Mutating a nanobody against archemetzincin

The target is a bacterial archemetzincin: MRMENPRYAYNDTRCQYNSKLILKHLLDRNFQDSFRLIGVTPVDLYVPILKYVFGLAQIQGKCSIISLHRLYPMFYDQPSNPDLLLARVEKTALHELGHTLGLTHCRDRRCVMYSSTRIEDTDLKQPDFCCTCFELFQWYLKKFLHQSF

The starting nanobody, numbered sequentially along its chain: QVQLVESGGGLVQAGDSLRLACAASGIISSILGMGWFRQAPGKEREYIARIFKRNDRSYYADSVKGRYTISRDNAKNTAYLQMNSLKPEDTANYYCAASQLVFPVDFLVLRVYWGQGTQVTVSS

Backbone model:
């Protein structure tokens, strides 16, 4: 299973890829054997009002995407660090999964649903929900799993 | 692919305790959490408990909070549901579920697996 090259989403002026177009493309594909899908792309993503994004998700939907581009330590002129990359990917993927269930951004900087605008935000937050978001996550999970049972 | 097998159900008296087990087999290294649902005859399915593998964080429905305890044994890839102070209204078919993160090329896929269920009957 592979993502297509997202040239259709490229913006020459920004030298970045429009995340909404990539997400729409994923929605048009059929992934019947999954509860939720997170596309993983190496390209740099944007939405019009932001300089870049780490990912994008449907709220209460099946699909999301995350970009590795700005998660690599080497992007920030640091040595390769596979453990740091995996930690960043885990947090970013969990964040987008939360959105696909229905969670919105949290004001608690330690919560995985805190909106990361810089990599330092991702590094400081935990790969876990605060108490409030945890209860919301379970409530949404109950809703969706009840429907599929 | 993950297979779940529940065990430990049976007939007990009100006030008794019972321990359910859910053994996971197959490709289990990326299981994120395991949980329990129950369904009584003529009633909707109820989500009652879940445990996260990462940190053993637990969720309980209000109907069972304080009476049920979910735990796991990492070495056996098994989740347990300890049910204390059982009441006739706890009579149901109990289903185990597991969520798994699968890593196909260029994707992270969340899948959910279900067991076949184990019957618990609590007589008055």
């Amino acid at each position: 299973m592979r993502m297509e090259n997202p040239r259709y989403a490229y913006n020459d002026t920004r030298c970045q890829y429009n995340s909404k177009l990539i997400l729409k493309h994923l929605l048009d594909r059929n992934f019947q054997d999954s509860f939720r899908l997170i596309g993983v792309t190496p390209v740099d993503l944007y939405v019009p009002i932001l300089k870049y994004v780490f990912g994008l998700a449907q709220i209460q939907g099946k699909c999301s995407i995350i970009s590795l581009h700005r998660l690599y330590p080497m992007f920030y002129d640091q040595p390769s660090n596979p453990d740091l990359l995996l930690a960043r990917v885990e947090k970013t993927a969990l964040h987008e999964l939360g959105h696909t269930l229905g969670l919105t951004h949290c004001r608690d900087r330690r919560c995985v649903m805190y909106s990361s605008t810089r990599i330092e935000d991702t590094d400081l937050k935990q790969p876990d929900f605060c108490c409030t978001c945890f209860e919301l996550f379970q409530w949404y999970l109950k809703k969706f799993l009840h429907q599929s049972f | 692919q993950v297979q779940l097998v529940e065990s430990g159900g049976g007939l007990v008296q009100a006030g008794d305790s019972l321990r359910l087990a859910c053994a996971a087999s197959g490709i289990i290294s990326s299981i994120l959490g395991m949980g329990w649902f129950r369904q009584a005859p003529g009633k909707e399915r109820e989500y009652i408990a879940r445990i996260f593998k990462r940190n053993d964080r637990s969720y309980y429905a209000d109907s069972v909070k304080g009476r049920y305890t979910i735990s796991r044994d990492n070495a056996k890839n098994t989740a347990y549901l300890q049910m204390n102070s059982l009441k006739p209204e706890d009579t149901a078919n109990y289903y185990c579920a597991a969520s798994q993160l699968v890593f196909p090329v260029d994707f992270l896929v969340l899948r959910v697996y279900w067991g076949q269920g184990t019957q618990v009957t609590v007589s008055s």

All structures and binding effects here come from computation, not experiment.

Q: The starting nanobody is the first template. What does R54Y, in CDR2, do to it?

A: Predicted affinity decreases. R54 forms a salt bridge with target E90 and rests against target P127. Tyrosine has no charge to offer the glutamate, a likely cost, though the candidate cannot be placed reliably. The template stays.

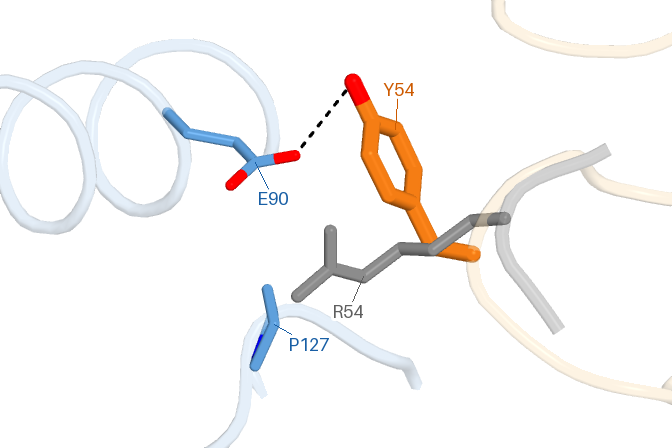
R54Y near target E90 and P127, with the old side chain gray, the new one orange and target residues blue. These views use one predicted model apiece and draw its polar contacts as dashes; a bond that most other predictions lack is treated as absent in the text.

Q: How does L108I, in CDR3, compare?

A: It is predicted to bind far better and becomes the template. Both residues pair their backbone with target I38 and lie against target I38 and V40. Unchanged contacts cannot explain the gain, but isoleucine's β-branch favors an extended backbone, which may suit pairing with this target strand.

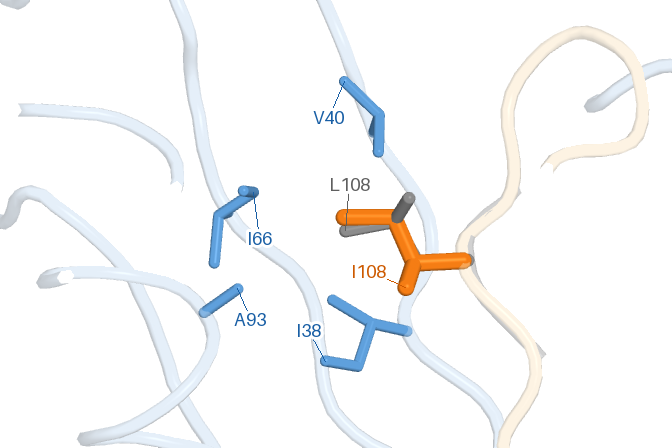
L108I among target I38, V40, I66 and A93.

Q: What happens with F107I, next door?

A: Computed binding goes down sharply, and the template is kept. F107 nestles among target M1, R2, M3, L26, F31, L37 and G39. The candidate has no trustworthy pose, but a shorter, branched side chain probably cannot fill this largely hydrophobic site as the ring does.

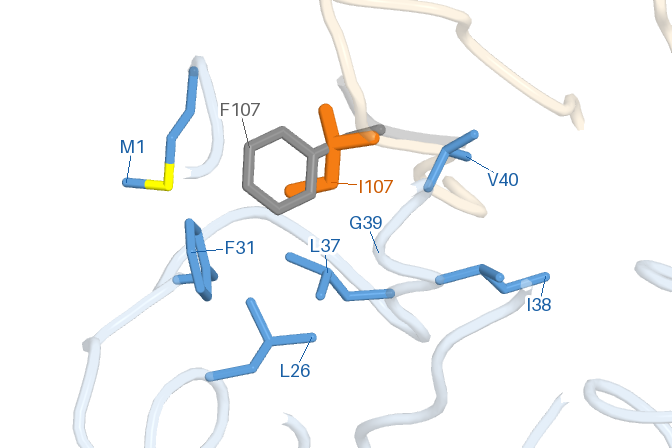
F107I with target M1, L26, F31 and L37.

Q: What about R57K/S58T/V105A/F107G, spanning CDR2 and CDR3?

A: The set is computed to be strongly unfavorable and is dropped. In the template, R57 hydrogen-bonds to the target F129 backbone, S58 grazes target F134, and V105 touches target R2. Glycine removes the F107 ring entirely, a plausible cause, but with several mutations and an uncertain pose the blame cannot be assigned.

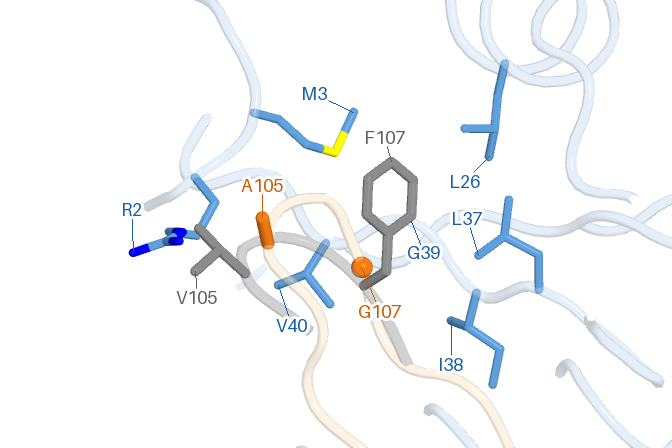
F107G and V105A near target R2, M3, L26 and L37.

Q: How does I108Y fare?

A: It is predicted to destabilize the complex severely, so I108 stays. No dependable pose emerges. The space beside target I38 and V40 accepts leucine or isoleucine, and a bulky ring with a hydroxyl may simply not fit.

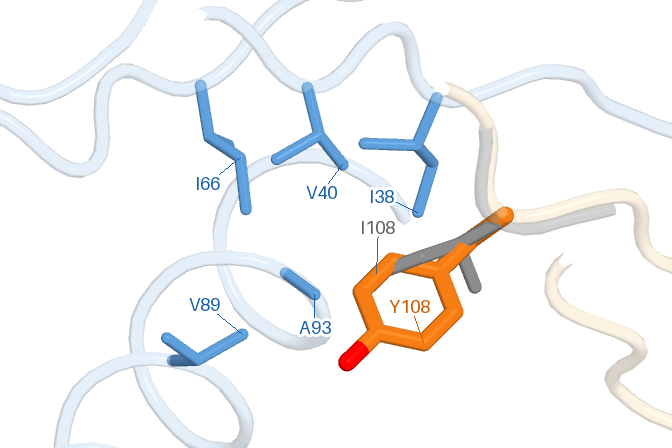
I108Y among target I38, V40, V89 and A93.

Q: What is the effect of L110I, further along CDR3?

A: Predicted affinity increases, and this is the new template. Like leucine, I110 makes backbone hydrogen bonds with target F35 and R36 and touches target L97. Elsewhere, binder F52 gains contact with target F137, and binder D106 a backbone hydrogen bond with target M1. Branching may again steady the extended loop.

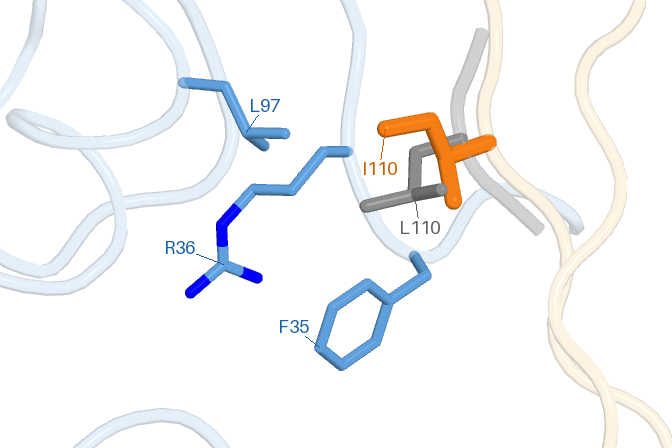
L110I beside target F35, R36 and L97.

Q: What follows from R50F/F52Y/R57K/F107Y?

A: This candidate is predicted to bind much worse and is discarded. The template's R50 touches target L141, F52 meets target F134, F137 and Q138, and R57 forms a salt bridge with target D128. The new hydroxyls at 52 and 107 may sit poorly among hydrophobic neighbors, but the pose is unresolved and no mutation is isolated.

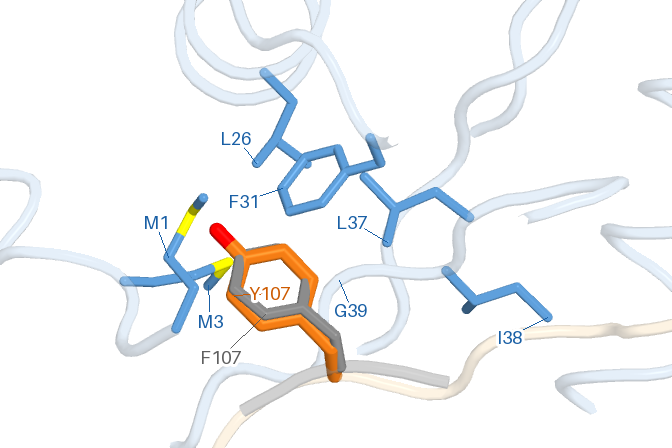
F107Y with target M3, L26, F31 and L37.

Q: Does S29L, in CDR1, change anything?

A: Computed binding goes up, and L29 joins the template. Neither residue touches the target consistently, so the effect looks indirect. Binder I31 now reaches target L94, and binder L32 reaches target F35 and F137. These hydrophobic contacts may outweigh the losses, which include binder Y47's hydrogen bond to target Q138.

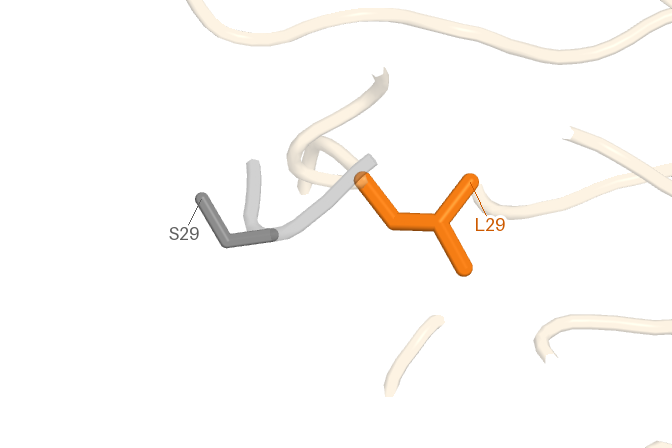
S29L, with the old binder laid onto the new pose and no target residue close enough to draw.

Q: How does F52Y/P104I/V109Q/R111W compare?

A: Predicted affinity decreases steeply, leaving the template in place. There, F52 lies along the target helix at F134, F137, Q138 and L141, P104 touches target M1, V109 meets target S34 and L37, and R111 only skims the surface. Added polarity at 52 and 109 could disturb this packing, though the unreliable pose leaves the cause open.

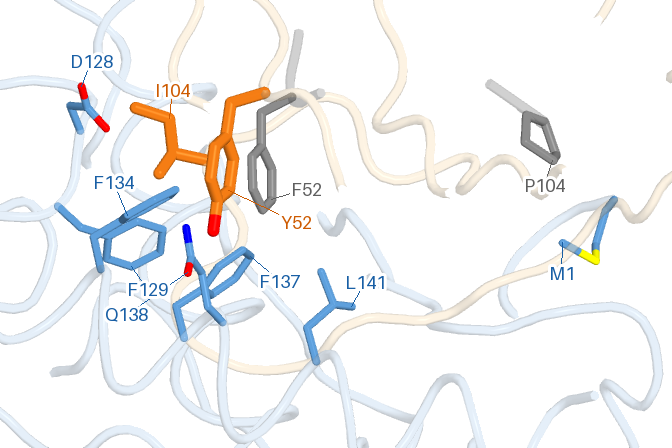
F52Y and P104I, laid onto the earlier design's pose, near target M1, F134, F137 and L141.

Q: What does N55Q do in CDR2?

A: Computed binding is essentially unchanged, and the template keeps N55. Neither amide holds a lasting target contact in this design, so the extra methylene probably matters little.

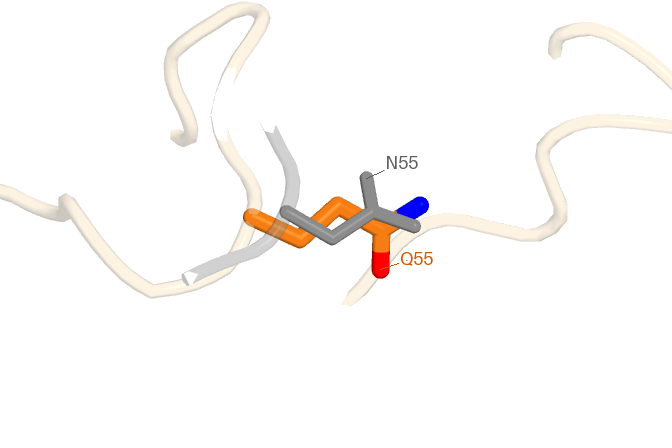
N55Q, with no target residue close enough to draw.

Q: What about D106S, in CDR3?

A: It is computed to be highly unfavorable and is set aside. Serine still touches target R2 and M3 and pairs its backbone with target V40. However, it loses aspartate's salt bridge to target R2 and the hydrogen bonds to the target M1 and M3 backbone. In this pose, the acid appears to secure the target's N-terminus.

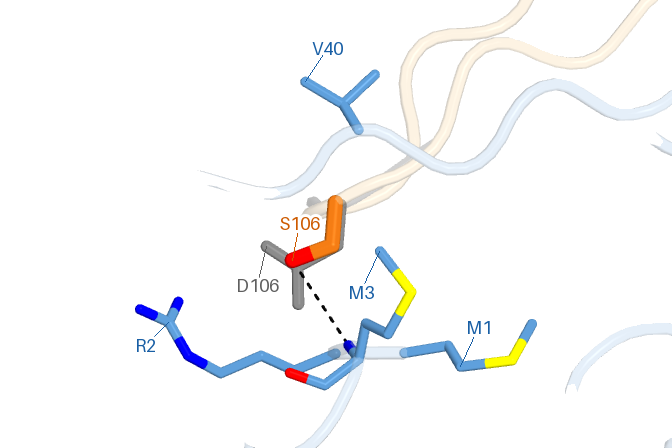
D106S beside target M1, R2, M3 and V40.

Q: What happens with F52V/R57M/Y59L/D106S?

A: The combination is predicted to bind far worse and is not kept. It removes the F52 and Y59 rings from beside target Q138, and the charges with which R57 and D106 pair with target D128 and R2. No credible pose results. D106S is costly alone on this template, so the others' share is unknown.

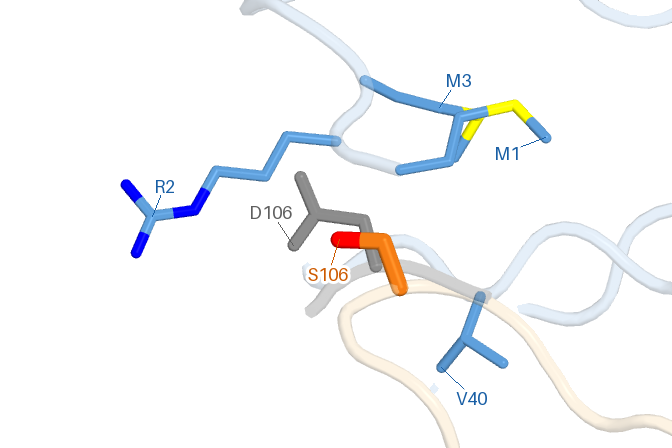
D106S from this combination, with target M1, R2, M3 and V40.

Q: How does R50K/P104S/F107L/R111T fare?

A: Computed binding goes down a long way, and the template stands. K50 sits closer against target L141, S104 loses proline's contact with target M1, and T111 stays peripheral. L107 touches target F31 but gives up phenylalanine's contacts with target M1, R2, M3, L26, L37 and G39. That loss is the likeliest cause, though it is not tested alone.

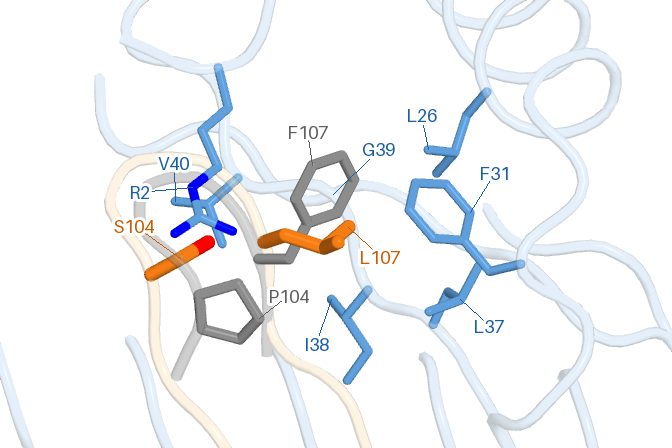
F107L and P104S near target R2, L26, F31 and L37.

Q: What is the effect of N55Q/Q100V/P104R/D106S?

A: The set is predicted to stabilize the complex and becomes the template. Positions 55 and 100 have no stable target contact before or after, and R104 only brushes target M1. S106 lacks the salt bridge to target R2 but hydrogen-bonds to the target M3 backbone.

The pose also shifts. Binder L29 now meets target V89 and E90, and binder S30 hydrogen-bonds to that glutamate, while binder I31 and L32 lose hydrophobic contacts. This rearrangement may explain why D106S is tolerated here, but no single mutation can be credited.

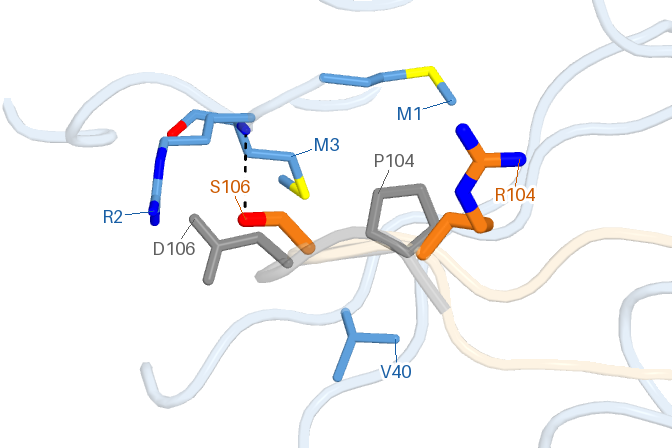
D106S and P104R beside target M1, R2, M3 and V40.

Q: What follows from R50H/R57H/L101R/I110R?

A: Predicted affinity decreases greatly, so the template is retained. Its R50 hydrogen-bonds to target Q138 and its R57 pairs with target D128, links that the shorter histidine may not reach. L101 touches target L94, and I110 touches target F35 and L97, poor surroundings for a charge. Any of these could matter, and the candidate's placement is uncertain.

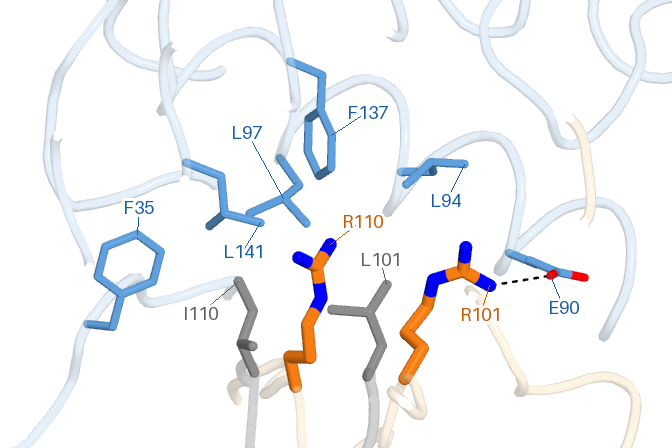
I110R and L101R near target F35, L94 and L97.

Q: How does K53M, in CDR2, compare?

A: It is predicted to bind worse, and lysine stays. K53 forms a salt bridge with target E90, hydrogen-bonds to the target P127 backbone and touches target D128. Neutral methionine keeps none of this, and binder R57 loses its salt bridge too. Binder R54 picks up target E90, apparently without making up the difference.

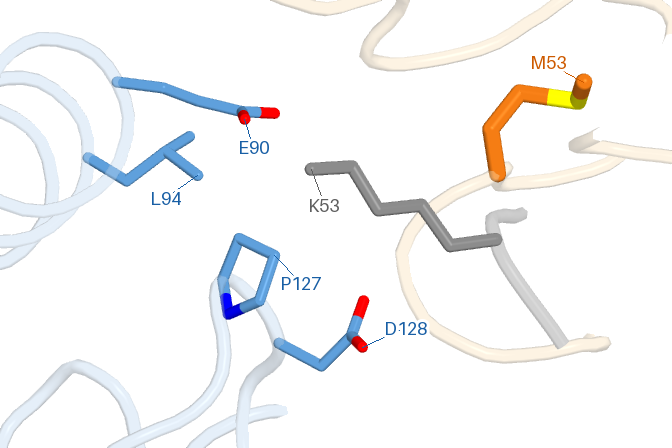
K53M near target E90, P127 and D128.

Q: What does V105A do on its own?

A: Predicted affinity holds about level, and the template keeps valine. V105 rests on target M1 and R2, which alanine hardly reaches, while binder A97 gains contact with target F149. The valine contacts seem to contribute little.

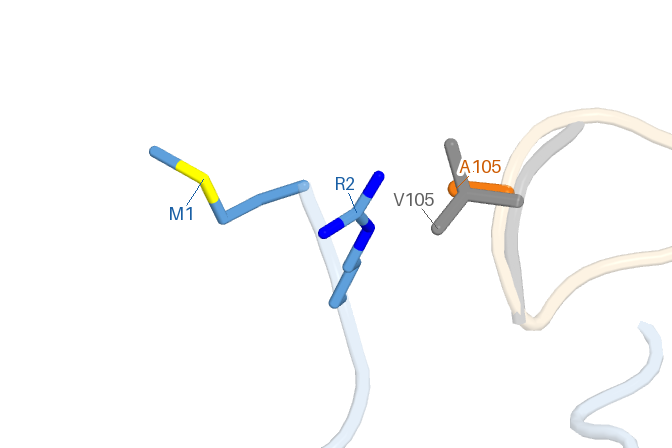
V105A beside target M1 and R2.

Q: What about V112I, at the end of CDR3?

A: It is computed to be roughly neutral and is not adopted. Valine has no persistent target contact, whereas isoleucine reaches target L145 and F149. Binder S99 loses its contact with that phenylalanine, so the changes may cancel.

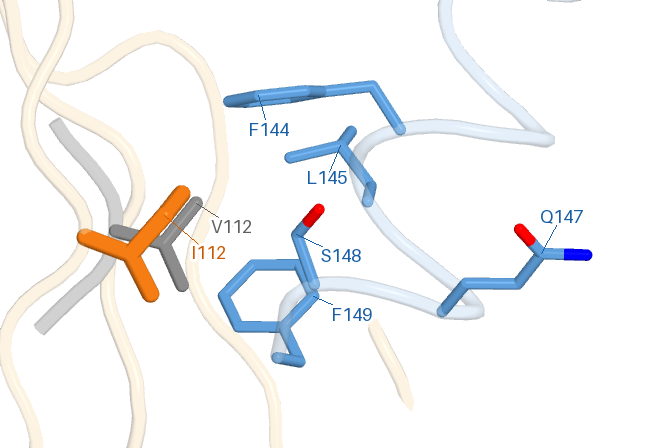
V112I near target L145 and F149.

The best design overall carries S29L/N55Q/Q100V/P104R/D106S/L108I/L110I. It is predicted to bind far better than the start, with a confidently modelled interface.

Its sequence is: QVQLVESGGGLVQAGDSLRLACAASGIILSILGMGWFRQAPGKEREYIARIFKRQDRSYYADSVKGRYTISRDNAKNTAYLQMNSLKPEDTANYYCAASVLVFRVSFIVIRVYWGQGTQVTVSS

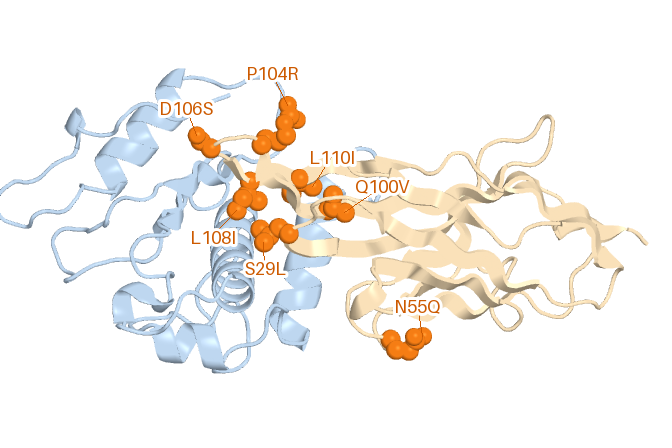
The whole final complex, with the target pale blue, the binder pale orange and side chains that differ from the start as orange spheres.

Against this target, the predictions favor an extended CDR3 that pairs its backbone with target I38 and V40. Phenylalanine at binder 107 fills the site around target M3, L26, F31 and L37, and every candidate replacing it has much lower predicted affinity. Isoleucine is preferred over leucine at binder 108, against target I38 and V40, and at 110, against target F35 and L97.

The predictions also favor positive charge in CDR2 facing target E90, supplied by R54 in the starting pose and K53 in the final one. Binder R57 at target D128 and F52 at target F134 look worth keeping, though they are only changed in combinations. Leucine is favored over serine at binder 29, while positions 55, 105 and 112 tolerate conservative changes.

The mutations to avoid are those that shrink the side chain at 107, put a bulky ring at 108 or neutralize the partner of target E90. Position 106 depends on context: aspartate is favored as a lone choice, and serine is accepted only with accompanying mutations and a shifted pose.